# Changes to a nanobody against a polymerase nucleotidyl transferase domain

The target is a polymerase nucleotidyl transferase domain-containing protein from Cyanobacteriota.

Target sequence: MSHSPKSLPILQQITEKQSQIEELCQRNQVARLELFGSATSNRFSETASDVDFLVEFAINTPHGAADRFFGLKQGLSELLGYTIDLVEIQTIKNPYFLEAIAPQRLQIYGT

Starting nanobody, numbered sequentially: EVQLVESGGGVVQPGGSLRLSCVASRILSENTIMAWYRQTPGNQRDWLATITNGGITVYADSVKGRFTVSRDNAKNTVYLQMNSLRPEDTALYYCRDLRGRYWGQGTLVTVSS

All structures and binding changes here are computed predictions, not experimental observations.

## Step 1: I56S/R101G

I56S/R101G was strongly disfavored by the calculation. In the starting design, I56 in CDR2 had rested against the target's S41, while R101 in CDR3 had grazed its E22 and Q26. With both side chains cut back, the nanobody could not be placed reliably, and neither change could be singled out.

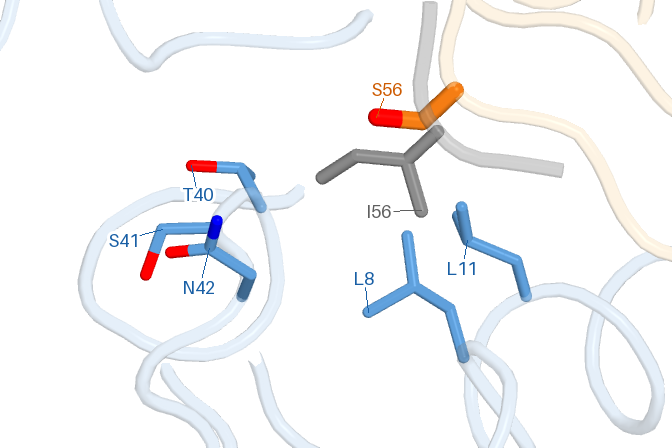
I56S near the target's L8, L11 and S41, with the old side chain in gray, the new in orange and target residues in blue. Only one of the repeated predictions is pictured each time, with dashes for its possible hydrogen bonds; the text follows the consensus of the predictions, so the two can differ.

## Step 2: L98M

Predicted affinity increased with L98M. In CDR3, leucine had touched the target's T15 and Q18. Methionine reached its I14, Q18 and I108, and made a backbone hydrogen bond to Q18. The longer, flexible side chain probably fitted better between the target's helix and strand. Nearby, the binder's R96 traded a salt bridge with target E22 for a hydrogen bond to Q18. This became the running best.

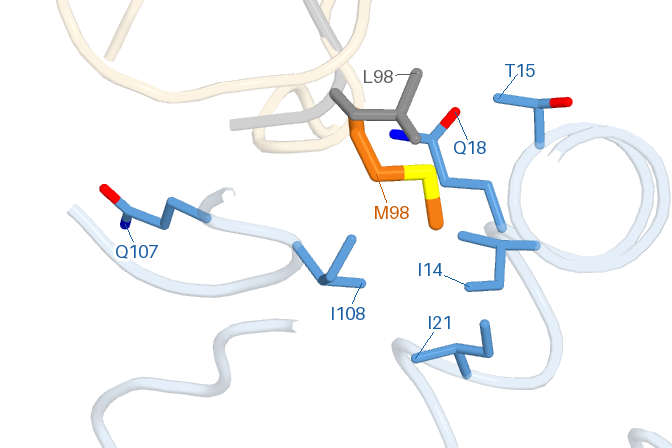
L98M beside the target's I14, T15, Q18 and I108.

## Step 3: I56D

I56D was predicted to be deleterious. Isoleucine, which now lay against the target's L11 and N42, gave way to an aspartate that only brushed its T40. Although the binder's R96 regained its salt bridge, losing nonpolar contact may have mattered more in this pose.

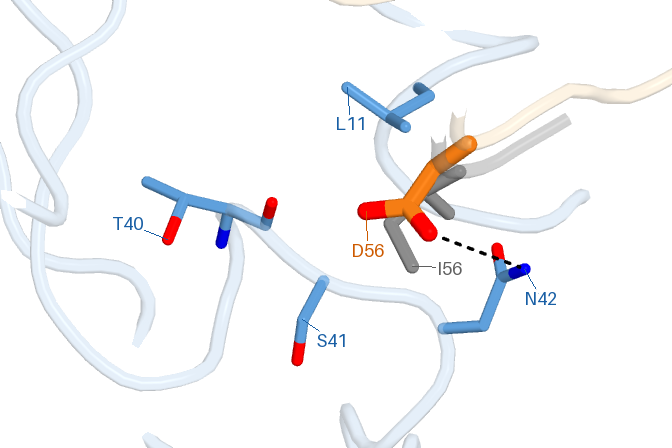
I56D near the target's L11, T40 and N42.

## Step 4: I56D/M98Y

The I56D/M98Y variant was predicted to bind far more weakly than the running best. It gave up the methionine that had touched the target's I14, Q18 and I108, and no dependable complex emerged. I56D alone had been less damaging, suggesting that tyrosine added to the trouble in this background.

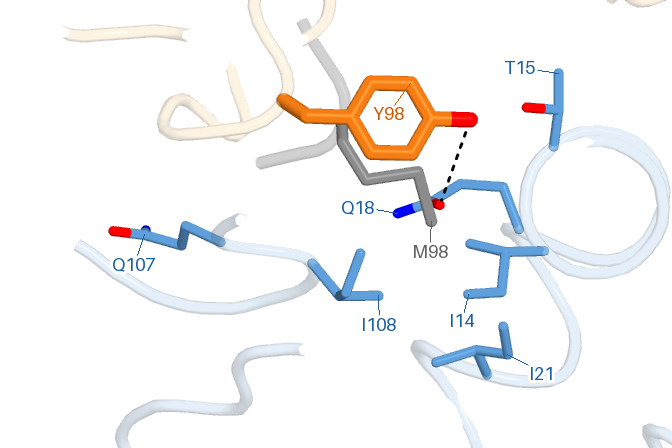
M98Y near the target's I14, Q18 and I108.

## Step 5: R101G

R101G was expected to reduce affinity. The arginine had by now formed a salt bridge with the target's E22, whereas glycine made no lasting contact. The binder's M98 also lost touch with target I108, so the arginine may have helped position CDR3.

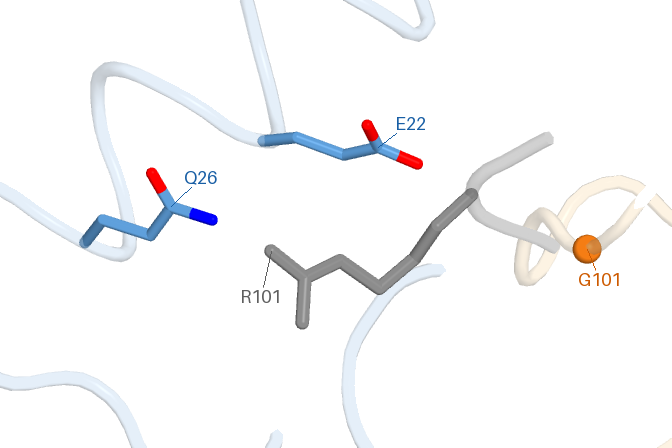
R101G opposite the target's E22 and Q26.

## Step 6: I33L/G54D

Predicted affinity decreased with I33L/G54D. In CDR1, leucine kept isoleucine's contact with the target's L106 and added its L11, but the binder's T52 lost L11. Position 54 in CDR2 stayed clear of the target as either residue. These contacts did not clearly explain the decline.

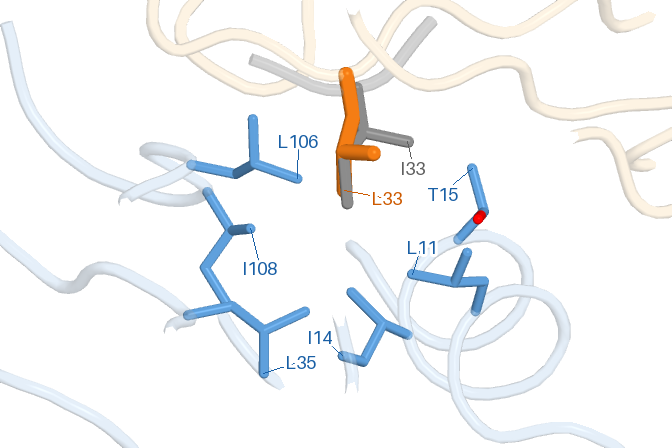
I33L beside the target's L11 and L106.

## Step 7: G54D/M98F

G54D/M98F was favored by the calculation and became the running best. Phenylalanine lay against the target's T15, Q18 and I108, giving up methionine's I14 contact and backbone bond to Q18. The binder's I33 gained contact with target L11, and its R99 formed a backbone hydrogen bond to target Q107. As D54 still made no persistent contact, the broad aromatic ring seemed the likelier contributor, though it was not tested alone.

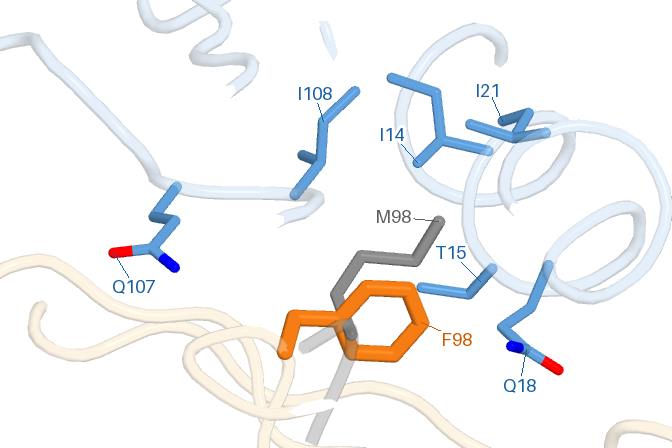
M98F among the target's T15, Q18 and I108.

## Step 8: I56D/F98Y

The calculation disfavored I56D/F98Y. Position 56 moved from the target's L8 to its P5 and K6, hydrogen bonding to the K6 backbone. Tyrosine kept phenylalanine's neighbors and added a backbone hydrogen bond with target G110. The contacts offered no clear reason for the setback.

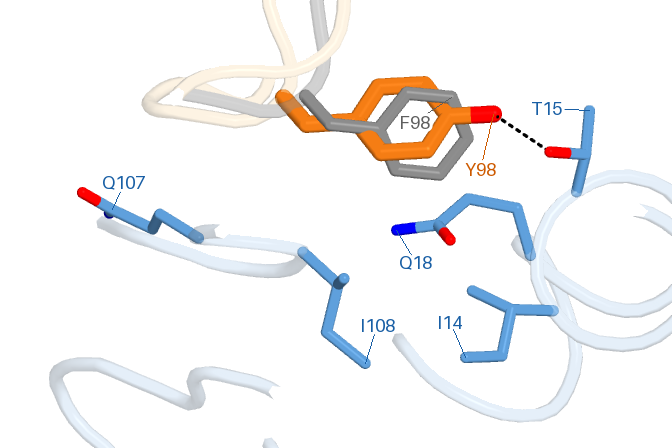
F98Y beside the target's T15, Q18 and I108.

## Step 9: I56D/G100T

I56D/G100T was predicted to be beneficial, and both changes were carried forward. This time aspartate kept isoleucine's contact with the target's L8. In CDR3, threonine grazed the target's Q107 and G110, where glycine had grazed only G110. Threonine may have restrained the loop, but the contacts changed too little to explain the gain or credit either change.

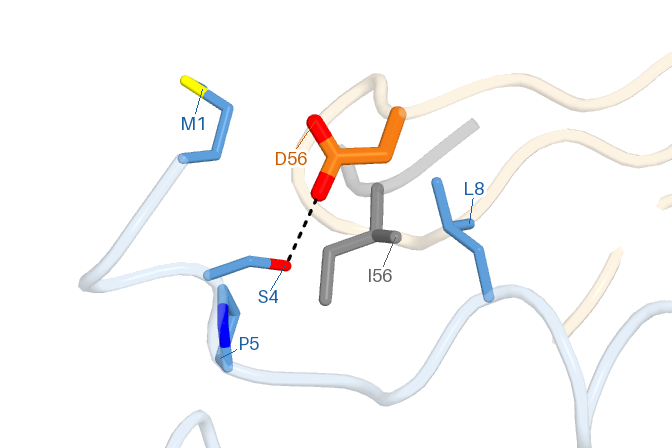
I56D near the target's S4, P5 and L8.

## Step 10: T57S/F98Y

Predicted affinity fell sharply with T57S/F98Y. T57 in CDR2 had only skimmed the target's L8, while F98 had sat against its T15, Q18 and I108 and made a backbone hydrogen bond to Q107. Removing one methyl group and adding one hydroxyl left the placement uncertain, with no evident cause.

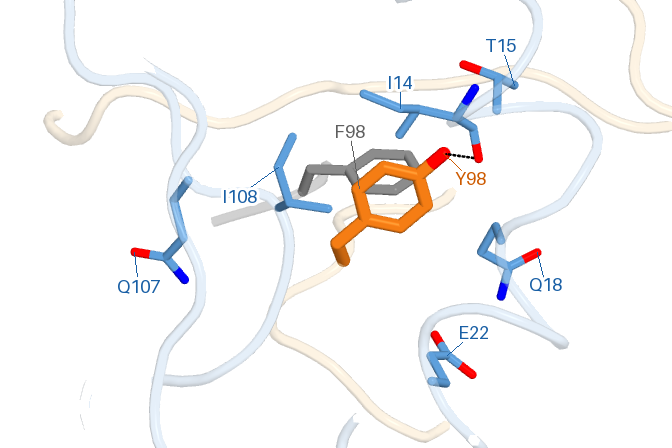
F98Y near the target's T15, Q18 and Q107.

## Step 11: T52D/F98I

T52D/F98I was expected to reduce affinity greatly, and yielded no trustworthy complex. T52 in CDR2 had lightly touched the target's L8 and L11, a nonpolar patch ill suited to a charge. Branched isoleucine may also have fitted poorly where the ring of F98 had met target I108. Either change could have been responsible.

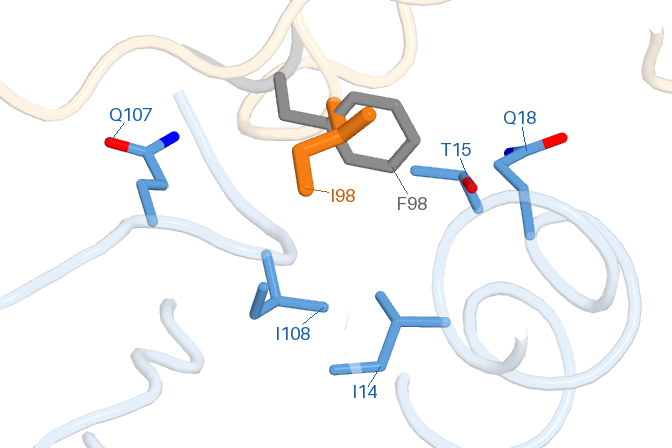
F98I near the target's T15, Q18 and I108, with the variant overlaid on the earlier design's pose.

## Step 12: T50K/R101N

The calculation strongly disfavored T50K/R101N. T50 in CDR2 had nestled against the target's T15 and hydrogen bonded to it, while R101 now leaned on the target's Y109. The variant had no reliable binding position. A long, charged lysine plausibly crowded T15, although its effect was not isolated.

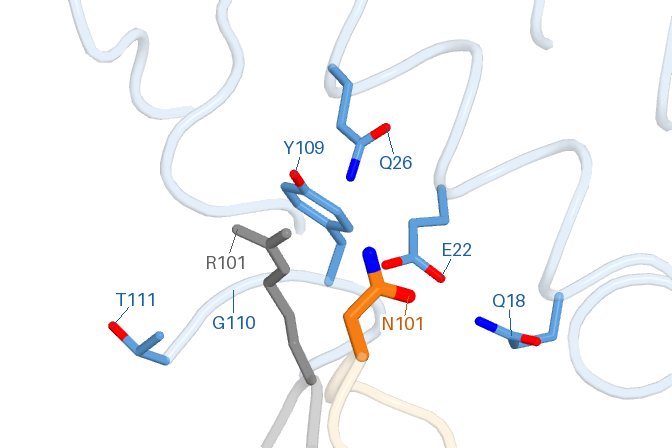
R101N near the target's E22 and Y109, with the variant overlaid on the earlier design's pose.

## Step 13: I33L/F98Y

I33L/F98Y was predicted to bind much more weakly. I33 had touched the target's L11 and L106, and F98 its T15, Q18 and I108, but no convincing arrangement survived their replacement. Both variants containing I33L had now lost ground, hinting that isoleucine's shape mattered, though each carried a second change.

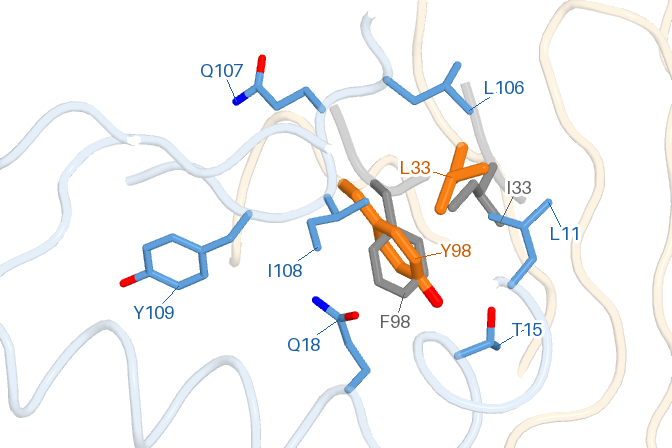
I33L/F98Y near the target's L11, T15, Q18 and L106.

## Step 14: F98Y/R101G

F98Y/R101G was expected to enhance affinity and became the running best. Tyrosine kept the ring's contacts and a backbone bond to the target's Q107, and added a hydrogen bond to its Q18. Glycine gave up arginine's contact with target Y109 and only grazed Q107 and T111.

The nanobody also shifted. Its framework residue Y37 gained contact with target Q18, while framework Q44 met target S19 and hydrogen bonded to E23. Hydrogen bonds from the binder's W47 to T15 and R99 to Q107 were lost. Both changes had appeared in disfavored variants, but R101 no longer held the salt bridge of step 5. Removing it may have let tyrosine settle into a new pose.

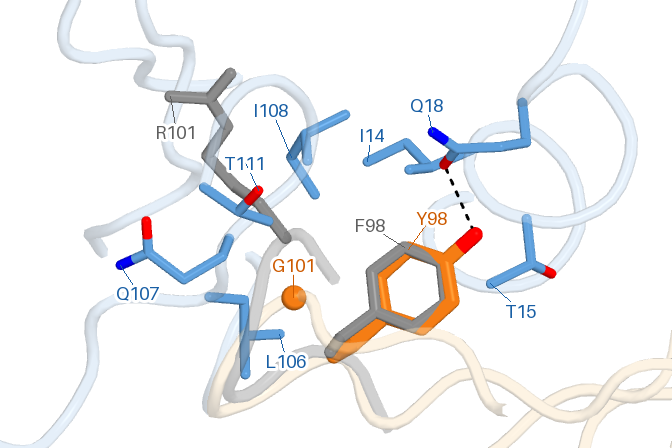
F98Y/R101G near the target's Q18, Q107 and T111, with the old binder overlaid on the new pose.

## Step 15: N31R/D56L

Predicted affinity dropped steeply with N31R/D56L. In CDR1, N31 had been free of stable contacts, whereas arginine reached the target's P103 and hydrogen bonded to its A102 backbone. D56, however, had touched the target's S4 and L8 and hydrogen bonded to S4, and leucine kept none of this. The binder's R45 also lost its backbone bond to target S19. These losses may have outweighed the gains.

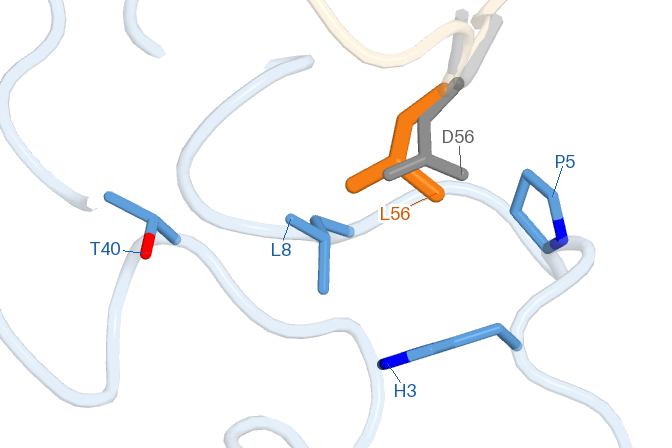
D56L near the target's P5 and L8, with the old binder overlaid on the new pose.

## Step 16: Y98L/T100H

Y98L/T100H was predicted to be highly deleterious, leaving the binding position unresolved. T100 had only brushed the target, while Y98 had spanned its T15, Q18 and I108. Leucine has neither a ring nor a hydrogen-bonding side chain, making it the likelier cause, though histidine could have contributed.

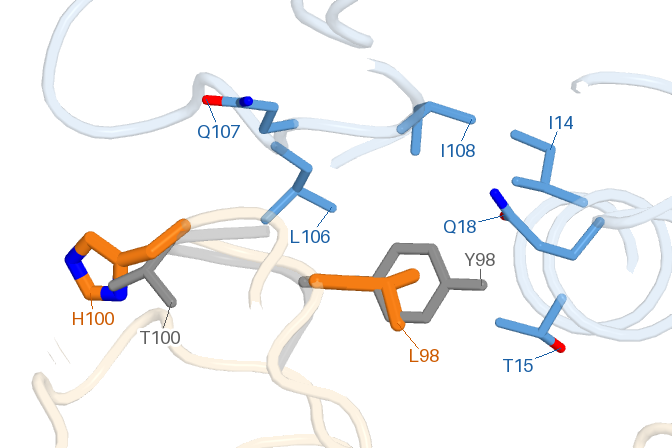
Y98L/T100H near the target's T15, Q18, Q107 and I108.

## Step 17: R96P

R96P was strongly disfavored by the calculation. At the base of CDR3, arginine had lain against the target's Q18 and hydrogen bonded to the backbone of its Q107 and I108. Proline cannot donate such bonds and may also have distorted the loop. No credible complex was found.

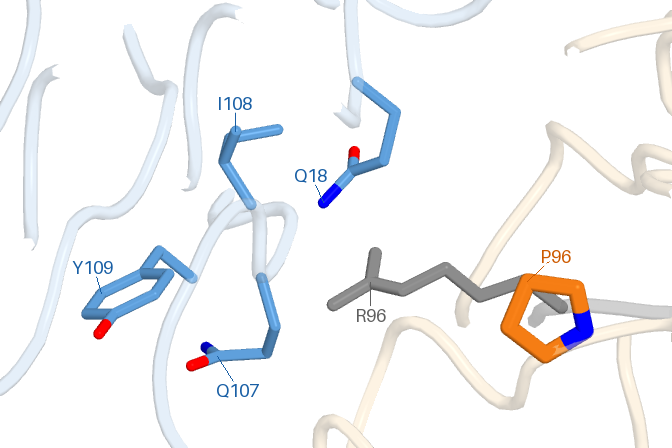
R96P near the target's Q18, Q107 and I108, with the variant overlaid on the earlier design's pose.

## Step 18: R96E

R96E was also predicted to bind far more weakly, again without a reliable placement. Glutamate avoids proline's backbone constraint, but its carboxylate cannot donate hydrogen bonds to the target's backbone carbonyls. Together, the two changes pointed to the arginine side chain itself as important.

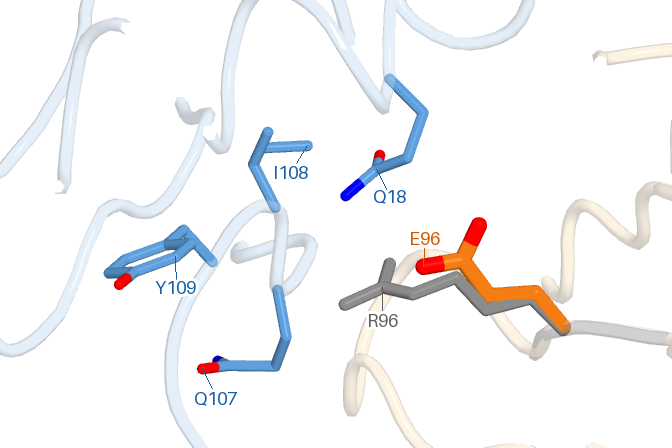
R96E near the target's Q18, Q107 and I108, with the variant overlaid on the earlier design's pose.

## What this target wants from a binder

The best design came from step 14 and carried G54D/I56D/L98Y/G100T/R101G. It had a confidently modelled interface and was predicted to bind far more tightly than the starting nanobody.

Final sequence: EVQLVESGGGVVQPGGSLRLSCVASRILSENTIMAWYRQTPGNQRDWLATITNDGDTVYADSVKGRFTVSRDNAKNTVYLQMNSLRPEDTALYYCRDYRTGYWGQGTLVTVSS

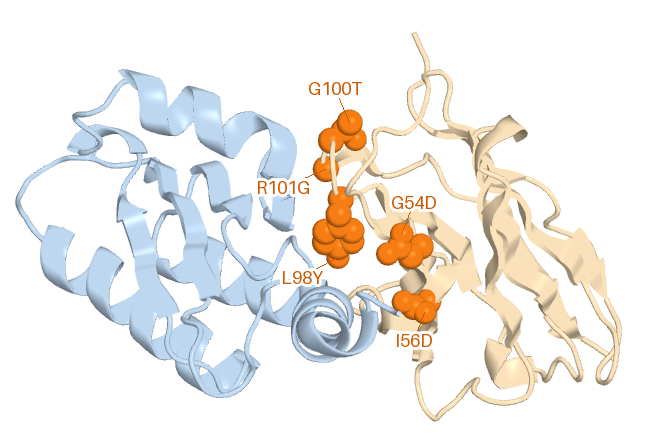
The final complex, with the target in pale blue, the binder in pale orange and side chains that differ from the start as orange spheres.

The predictions favor a binder that covers the target's helix around T15 and Q18 while hydrogen bonding to the backbone of its strand at Q107 and I108. CDR3 links the two, with arginine at 96, the best isolated requirement, and an aromatic ring at 98. Phenylalanine served there, while tyrosine was favored only alongside G101. The binder's R99 adds bonds to the target backbone at P103 and R105.

Along the helix, the binder's Y37, W47 and T50 surround target T15, with nonpolar I33 and V58 covering target L11 and L8. Polar groups suit the edges, where the binder's Q44 meets target E23 and, in the final pose, its D56 meets target S4.

The calculations argue against proline or glutamate at binder position 96. Less firmly, since these came in pairs, they discourage leucine at 33, charges at 50 or 52, and a branched aliphatic residue in place of the ring at 98. Preferences at 56, 98 and 101 varied with the other changes present, so these positions are best judged in combination.